Engineer: What are the two chains we are working with?

Analyst: The target is a RelE/ParE family toxin from a type II toxin-antitoxin system in Zoogloeaceae, and the sequence may be only one domain of it. The binder is a nanobody, numbered sequentially along its chain rather than by an antibody scheme.
Target sequence: MSTRVAVRITRNFERNLDEIETFLTHADVPDAFDRLLDELSEQVIPTLERHPDIGRDYLMRPTDSIEAQLKREAVIGLLNARDDSGNIREYVLKHYLILYLWLPESLHLLAIRHQRQLAFDLGRADPAS
Starting binder sequence: QVQLQESGGGLVQAGGSLRLSCVASGRSISRAQMVWFRQAPGKERKFVAAIFVKYTSYAESVKGRFTISRDNAKNTVHLQMNSLKPEDTAVYYCHSDGSYDDGDYWGKGTQVTVSS

Folding the sequences together gives this model.
Amino acid sequence: MSTRVAVRITRNFERNLDEIETFLTHADVPDAFDRLLDELSEQVIPTLERHPDIGRDYLMRPTDSIEAQLKREAVIGLLNARDDSGNIREYVLKHYLILYLWLPESLHLLAIRHQRQLAFDLGRADPAS
Amino acid sequence: QVQLQESGGGLVQAGGSLRLSCVASGRSISRAQMVWFRQAPGKERKFVAAIFVKYTSYAESVKGRFTISRDNAKNTVHLQMNSLKPEDTAVYYCHSDGSYDDGDYWGKGTQVTVSS
């Protein structure tokens, strides 16, 4: 039975979107960013509201770089500091990965990266960078 | 720092309309999730409507009567409320999510009173 959750957009996710826009503009494909925003609005958010368990487990997946391992450890530290019992998952798109935290009544979009990036950028200007 | 200021509330007869505005400062709302909540006296705050880019969602009790929209140039979010009912009477709050581990941002609210 699906759990209905409120999807929340974090400021770090917003910052990641700005960085992706800059990247796509420099690569001379700004229309790709508009397509990403449409995909988030029309597919990703509605899907996650109804099926928050659809993403793949983030913490149990192998990492492919030291940077990715360090970012994973920062996520684990954040969860432990807040004593949350949530589930960290990745929602996979054709060109992007979305990191989200699933809690009993809410779901937080934490970060988004292009698939060419090595790891999610969780840089909240905090010391865990 | 982020500040949210609501306006547009007032007294209106049932069946009437009001348009609420929420002006944000200290943050662009173009990629933010902006939310309206409302709180009737003695009750908990309840979700009314949300907007993120093109995605909008509404509480069942207001679907078809309320419309949320955004004006990025003015950094403002609106709630158009039509076919108002006495049960819509509440203080309406504009809300913007912070980071996962930071607090949320709330306006001071604007009173909407719907008389029968």
């Amino acid at each position: 039975m699906s759990t209905r959750v409120a999807v929340r957009i974090t400021r770090n996710f917003e910052r990641n979107l700005d960085e992706i826009e800059t990247f796509l503009t420099h690569a001379d494909v700004p229309d790709a960013f508009d397509r990403l925003l449409d995909e988030l609005s029309e597919q990703v958010i509605p899907t996650l509201e109804r099926h928050p368990d659809i993403g793949r487990d983030y913490l149990m997946r192998p990492t492919d770089s030291i940077e990715a391992q360090l970012k994973r450890e920062a996520v684990i530290g954040l969860l432990n500091a807040r004593d949350d019992s949530g589930n960290i998952r990745e929602y996979v798109l054709k060109h992007y990965l979305i990191l989200y935290l699933w809690l009993p009544e809410s779901l937080h979009l934490l970060a988004i990266r292009h698939q060419r990036q090595l790891a999610f950028d969780l840089g909240r200007a905090d010391p865990a960078s | 720092q982020v500040q949210l200021q609501e306006s547009g509330g007032g007294l209106v007869q049932a069946g009437g309309s009001l348009r609420l505005s929420c002006v944000a400062s200290g943050r662009s709302i173009s990629r933010a999730q902006m939310v309206w909540f409302r709180q009737a006296p003695g009750k908990e705050r309840k979700f009314v409507a949300a907007i993120f880019v093109k995605y909008t969602s509404y509480a069942e009790s207001v679907k078809g009567r309320f419309t949320i929209s955004r004006d990025n140039a003015k950094n403002t979010v609106h709630l158009q409320m039509n076919s108002l009912k006495p049960e819509d009477t509440a203080v309406y709050y504009c809300h913007s999510d912070g980071s996962y581990d930071d607090g949320d941002y709330w306006g001071k609210g604007t009173q909407v009173t719907v008389s029968s």

Engineer: What does the site look like, and how far can I trust it?

Analyst: It combines greasy and charged ground. I9, L17, L37, L40 and I45 of the target offer hydrophobic surface. Around them sit acids such as E14, D18, E21, D38 and E49, and bases such as R8, R11 and R82. All three CDRs of the binder reach it. Everything here is computed: the structures are models, and each verdict rests on a structure prediction model's interface score, not on a laboratory assay.

Engineer: Start with CDR2. What does F52R do?

Analyst: The mutant is far inferior by the score, so the starting design stays the running best. In that design, F52 lies against the target's I9, L17, L40 and I45. With R52 the model finds no reliable placement, so there are no new contacts to read. A likely reason is that a charged side chain suits this hydrophobic patch poorly.

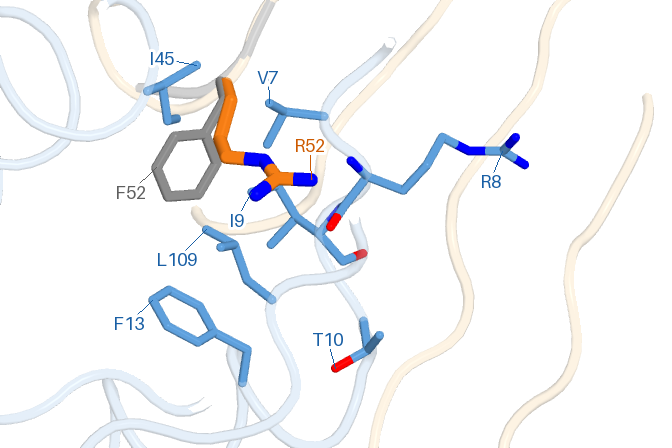
Close-up of F52R laid onto the earlier design's pose, with the old side chain gray, the new one orange, and target residues including I9, F13 and I45 in blue. In every panel, a dashed line is a polar contact in that particular model; the discussion ignores those that don't recur across predictions.

Engineer: Next is a double mutant, S57H+Y100E, in CDR2 and CDR3.

Analyst: It is on a par with the running best by the score, so it isn't carried forward. S57 has only a marginal contact with the target's E49, and H57 has no lasting one. Y100 loses much more: contacts with L78, R82, L101 and L110, plus hydrogen bonds to D84 and the backbone of R82. E100 replaces none of them. Elsewhere, the binder's D101 loses its salt bridge to R124, while V53 gains contact with S41 and K54 with E42. These small gains may offset the losses, but the contacts don't settle it.

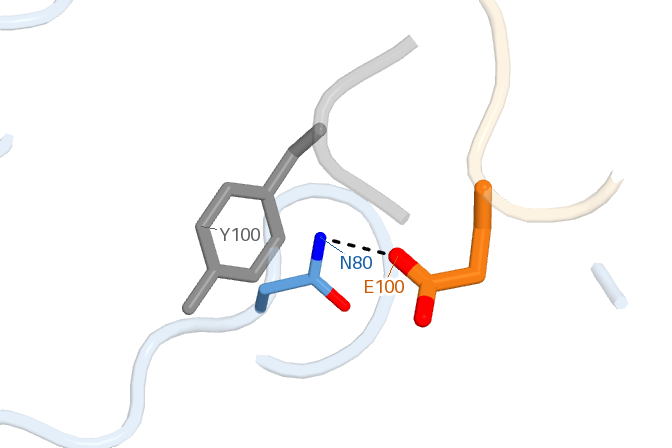
Close-up of Y100E, with the old binder laid onto the new pose and N80 of the target drawn.

Engineer: What about K54N+Y55Q, two neighbors in CDR2?

Analyst: This pair is predicted to destabilize the complex strongly, and the starting design remains the running best. K54 forms a salt bridge with the target's D38, and its backbone hydrogen-bonds to S41. Y55 rests on S41, I45, P46 and E49 and hydrogen-bonds to E49. The mutant has no dependable modelled pose. N54 can't supply the positive charge that pairs with D38, which may contribute, but the two mutations can't be judged separately.

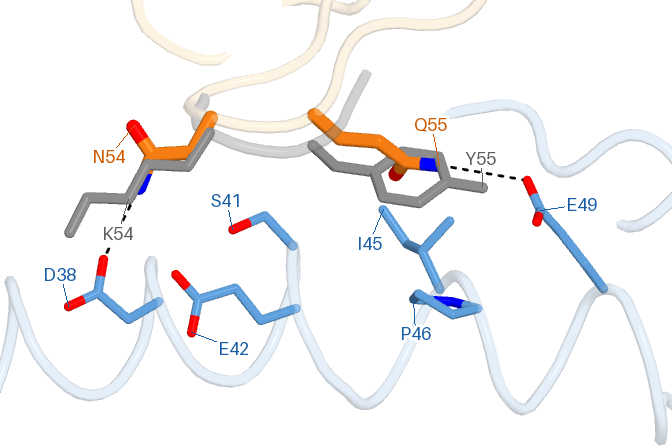
Close-up of K54N and Y55Q, with target residues including D38, S41, P46 and E49.

Engineer: Back to position 52, with F52V+S57G.

Analyst: Affinity is expected to be greatly reduced, so neither mutation is kept. F52 still covers I9, L17, L40 and I45 in the running best, while S57 only grazes E49. The model can't place V52 or G57 with confidence. V is hydrophobic but much smaller than F, so it may fill the patch less well. The accompanying S57G keeps that from being a clean test.

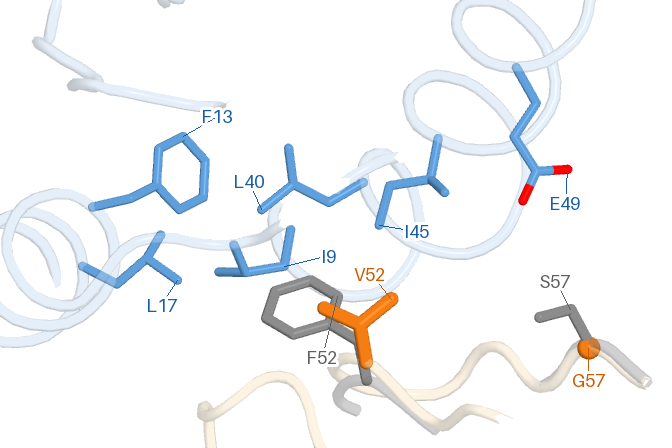
Close-up of F52V and S57G laid onto the earlier design's pose, with target residues including I9, L17, L40 and E49.

Engineer: And F52I, on its own?

Analyst: This one is superior by the score and becomes the running best, so I52 is carried forward. I52 touches only I9 and I45, fewer target residues than F52 does, but the whole pose shifts. R31 now reaches E14, K54 reaches L37, and the backbone of Y55 hydrogen-bonds to S41. In exchange, Q33 loses its contacts with V7 and I9, and G98 loses its backbone pairing with R11. I52 keeps the position hydrophobic, and the gain probably comes from the resettled interface rather than from more contact at 52.

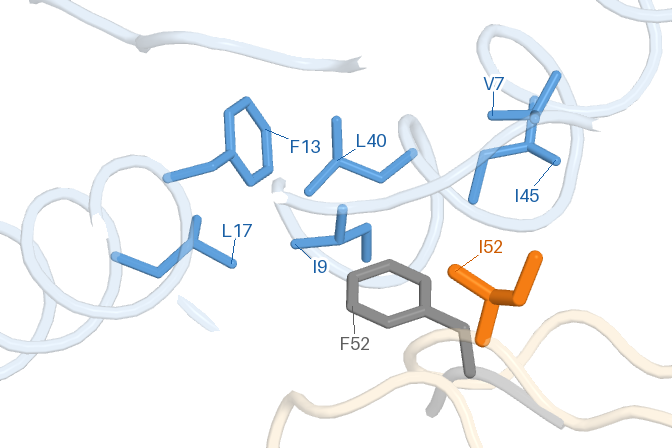
Close-up of F52I, with target residues including I9, L17, L40 and I45.

Engineer: Now R27K+S99F, one mutation in CDR1 and one in CDR3.

Analyst: The mutant is far inferior by the score, and the F52I design stands. R27 forms a salt bridge with the target's E14, although it also sits near R11, which carries the same charge. S99 touches R8 and T10 and hydrogen-bonds to H108. Neither new side chain has a trustworthy placement. K27 preserves the positive charge, whereas F99 is far bulkier than S and can't make its hydrogen bond, so S99F is the likelier problem. The pairing leaves that unproven.

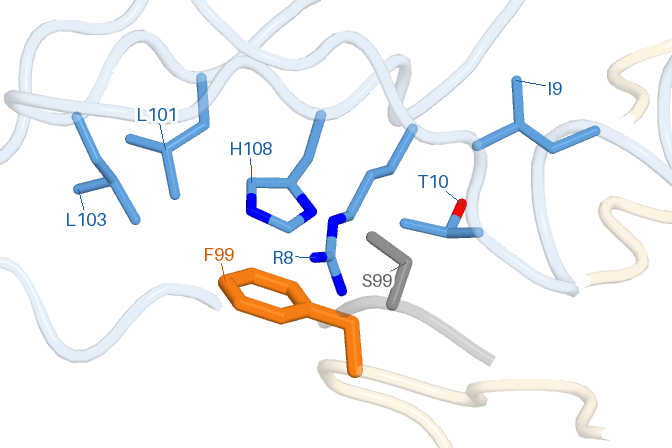
Close-up of S99F, with target residues including R8, T10 and H108.

Engineer: Does Y55V change anything?

Analyst: Yes, it is predicted to destabilize the complex, a plain loss though not among the largest. The running best is unchanged. V55 still touches S41 and I45, but it gives up P46 and E49, the hydrogen bond to E49 and the backbone hydrogen bond to S41. V has neither the ring nor the hydroxyl of Y, which probably accounts for much of the loss.

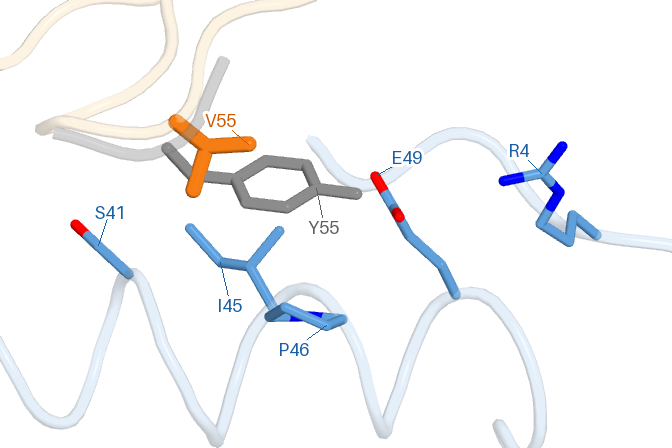
Close-up of Y55V, with target residues including S41, I45, P46 and E49.

Engineer: Try Y100H in CDR3.

Analyst: Affinity is expected to fall sharply, so Y100 stays in the running best. There it contacts L78, R82, D84, L101 and H108, with hydrogen bonds to D84 and the backbone of R82. No confident position emerges for H100. H is smaller and more polar than Y, which may suit the hydrophobic part of this surface less well.

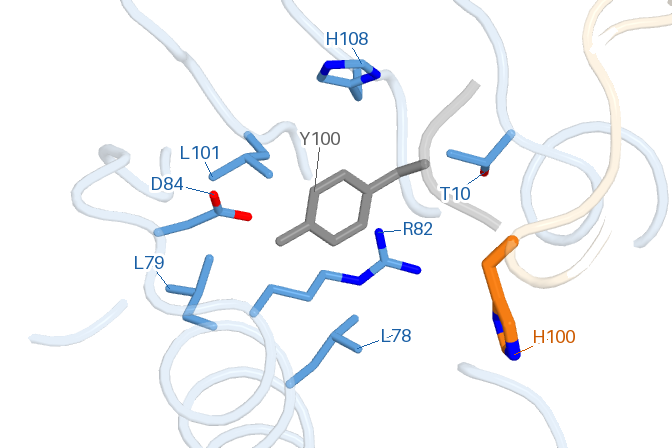
Close-up of Y100H laid onto the earlier design's pose, with target residues including L78, R82, D84 and H108.

Engineer: D101E keeps the charge. How does it fare?

Analyst: It is far inferior by the score, and the running best keeps D101. Since the pose shift that came with F52I, D101 lies against T10 and R11 and hydrogen-bonds to the backbone of R11 and N12. E101 loses all of that and merely grazes R82. As the charge is the same, the extra length of E is the likely cause.

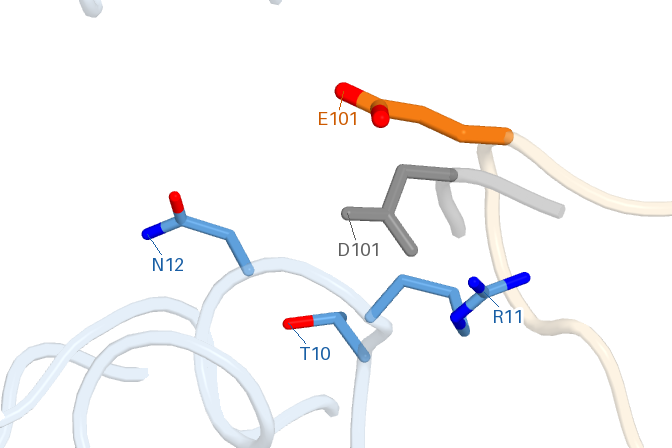
Close-up of D101E, with target residues T10, R11 and N12.

Engineer: What does S99D+Y100A do to CDR3?

Analyst: The pair is predicted to destabilize the complex severely, and neither mutation is kept. D99 gains a salt bridge with the target's R11 but loses S99's contacts with R8, T10 and H108. A100 has no stable contact where Y100 has many. The binder's R31, K54 and D101 each lose a contact as well. One new charge pair apparently can't repay so much lost surface, though the blame can't be divided between the two mutations.

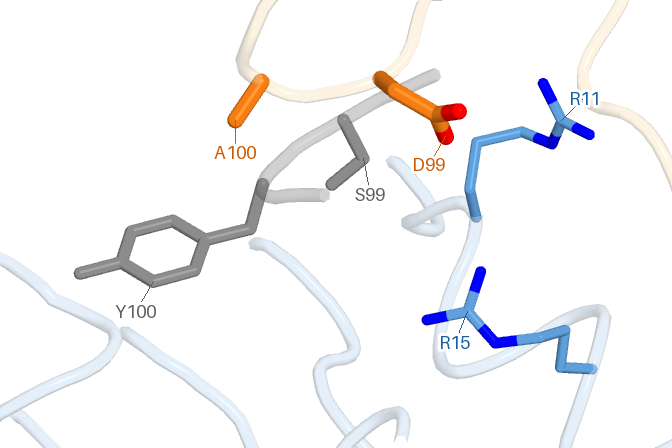
Close-up of S99D and Y100A, with the old binder laid onto the new pose and target residues R11 and R15.

Engineer: R31K+Y100D, in CDR1 and CDR3?

Analyst: This mutant is plainly inferior by the score, so the F52I design remains the running best. K31 keeps R31's salt bridges to D18 and E21 and its contacts with L17 and F33, but loses E14. D100 keeps none of Y100's contacts. S99 also loses its hydrogen bond to H108. K31 preserves most of the old interactions, so Y100D looks the more likely source of the loss, but that is only an inference.

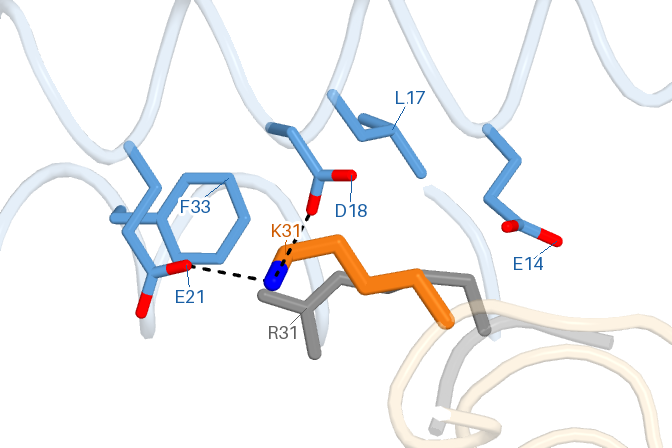
Close-up of R31K, with target residues E14, L17, D18, E21 and F33.

Engineer: Let's look at S99Q+D101E.

Analyst: Affinity is expected to drop heavily, and the running best stays as it is. S99 and D101 together engage R8, T10, R11, N12 and H108 of the target, and the model can't firmly place either replacement. D101E alone is already far inferior, so it may explain the result by itself. S99Q can't be judged from this mutant.

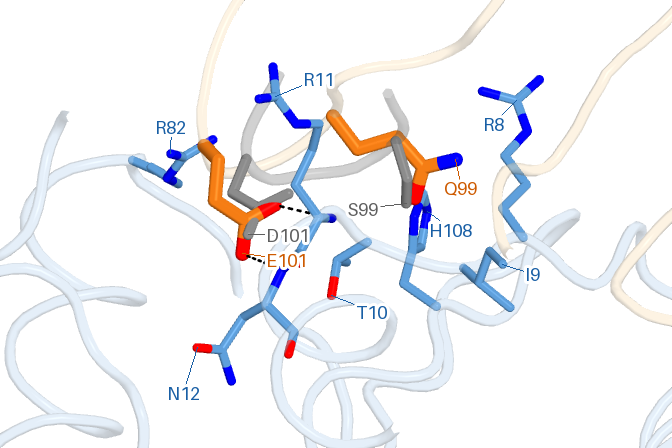
Close-up of S99Q and D101E, with target residues including T10, R11, N12 and H108.

Engineer: Next, V53I+Y100I.

Analyst: This pair is superior by the score and becomes the running best, so I53 and I100 join I52. I53 keeps V53's contact with L37 and adds L40, as a slightly larger hydrophobic side chain might. I100 is harder to explain: it retains only H108 from Y100's contacts and loses both hydrogen bonds. The contacts don't show why that is tolerated, or which mutation brings the gain.

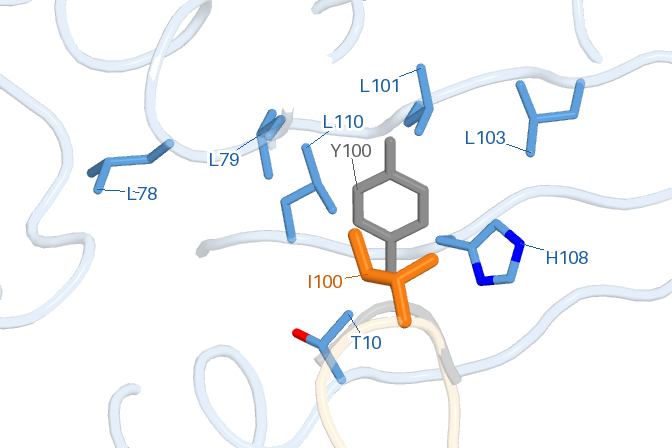
Close-up of Y100I, with target residues including L78, L101, H108 and L110.

Engineer: Now R31Y+K54R, in CDR1 and CDR2.

Analyst: The two together are expected to enhance affinity, and both are carried forward in a new running best. Y31 gives up R31's salt bridges to D18 and E21, but stays against E14, L17 and F33 and adds L37. R54 keeps K54's salt bridge to D38, its contact with L37 and its backbone hydrogen bond to S41, and gains a second salt bridge, to D34. A positive charge suits that acidic pair, though the share due to each mutation is unknown.

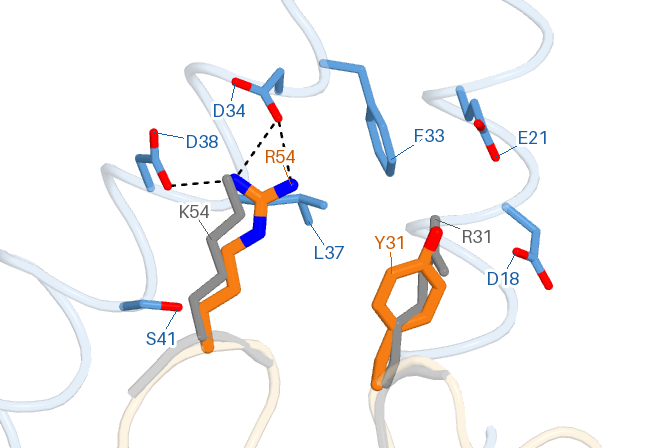
Close-up of R31Y and K54R, with target residues including F33, D34, L37 and D38.

Engineer: Position 52 again: I52W.

Analyst: It is far inferior by the score, so I52 stays. Yet W52 touches more of the target than I52 does. It loses R8, keeps I9 and I45, and adds F13, L40 and L109, while Q33 regains a hydrogen bond to the backbone of V7. The only listed loss elsewhere is I100's contact with T10. The contacts don't explain the verdict; W's much greater bulk may carry a cost they don't show.

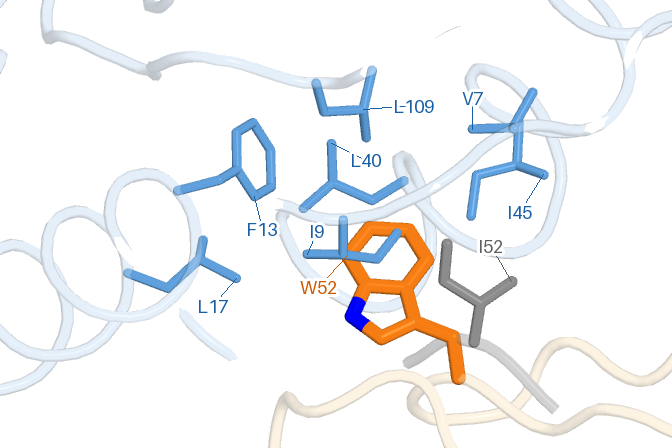
Close-up of I52W, with target residues including I9, F13, L40 and L109.

Engineer: And R27N+I52L?

Analyst: The score barely separates this mutant from the running best, which therefore stands. N27 loses the salt bridge to E14 and only brushes R11. L52 keeps I9 and I45 and trades R8 for V7. L matches I in size and greasiness, which fits a neutral result. N27 also no longer places a positive charge near R11, which may soften the loss of the salt bridge.

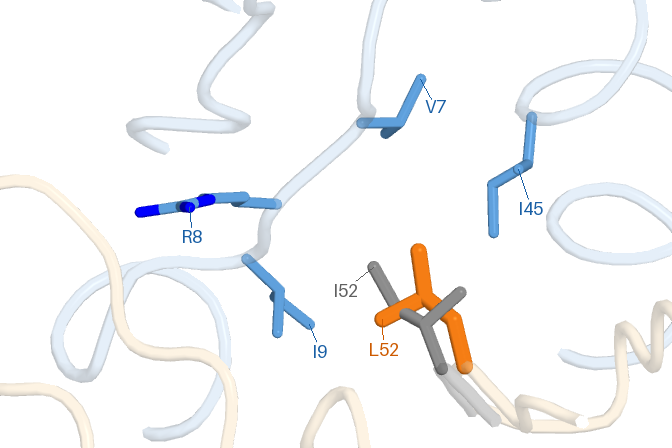
Close-up of I52L, with target residues V7, R8, I9 and I45.

Engineer: What does D97A do in CDR3?

Analyst: It is neutral by the score, and D97 stays in the running best. D97 forms a salt bridge with the target's R8, which A97 hardly contacts. Meanwhile Q33 gains a hydrogen bond to the backbone of V7, the backbone of G98 gains one to R8, and I100 loses T10. The new hydrogen bonds may compensate for the lost charge pair.

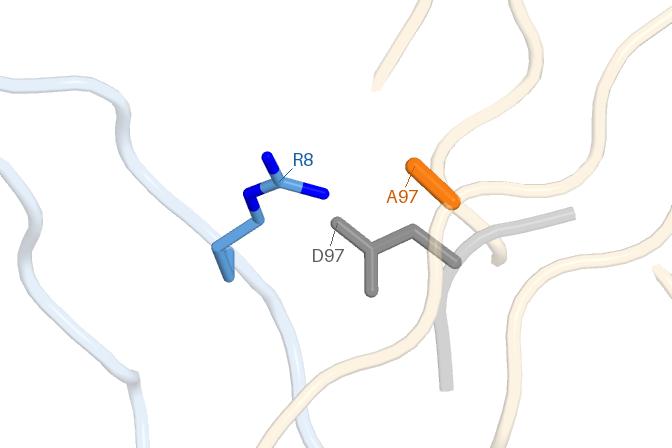
Close-up of D97A, with target residue R8.

Engineer: So where does the design end up?

Analyst: The overall best carries R31Y, F52I, V53I, K54R and Y100I, and it is far superior to the start by the score. Its modelled interface is confident, but whether it binds in reality is unknown.
Final binder sequence: QVQLQESGGGLVQAGGSLRLSCVASGRSISYAQMVWFRQAPGKERKFVAAIIIRYTSYAESVKGRFTISRDNAKNTVHLQMNSLKPEDTAVYYCHSDGSIDDGDYWGKGTQVTVSS

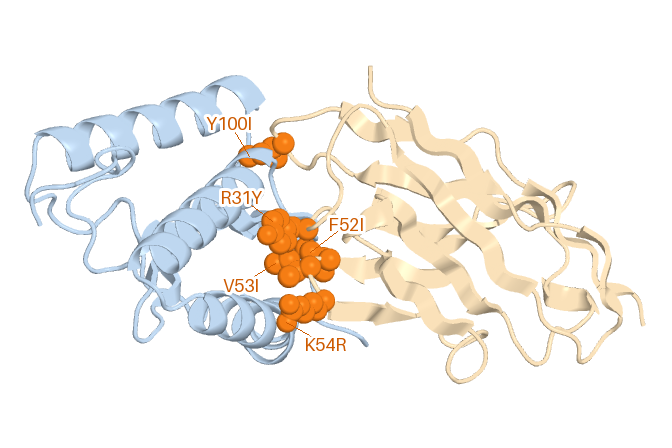
The whole final complex, with the target pale blue, the binder pale orange, and the side chains that differ from the start shown as orange spheres.

Engineer: What does this target want from a binder?

Analyst: The predictions favor a hydrophobic center flanked by well-placed polar and charged groups. At 52, against I9 and I45, they favor a mid-sized aliphatic side chain. I is superior to F, and L is neutral alongside R27N. R and W are far inferior, as is V when paired with S57G. At 53, I adds contact with L40, although its benefit is tested only together with Y100I.

Engineer: And around that center?

Analyst: Keep Y at 55, where it covers I45 and P46 and hydrogen-bonds to E49; V is inferior there. At 54, a positive charge suits D34 and D38, and R appears in the best design. Y at 31 works against L17, F33 and L37, but R31Y and K54R are tested only as a pair.

Engineer: What about CDR3?

Analyst: Keep D at 101, since even E is far inferior. S at 99 is the safe choice: F, D and Q all appear in far inferior mutants, though always beside another mutation. At 100, I is favored in combination with V53I. H is far inferior alone, A and D appear in inferior pairs, and E is neutral in a pair on the starting design, so the rule there is less firm. D97 looks dispensable, and R27 may be too, although R27N is tested only with I52L.

Engineer: What should I avoid?

Analyst: The predictions disfavor a charge or a very bulky ring at 52, loss of the aromatic at 55, and a longer acid at 101. They also warn against counting contacts alone: I52 beats F52 with fewer, and W52 fails with more.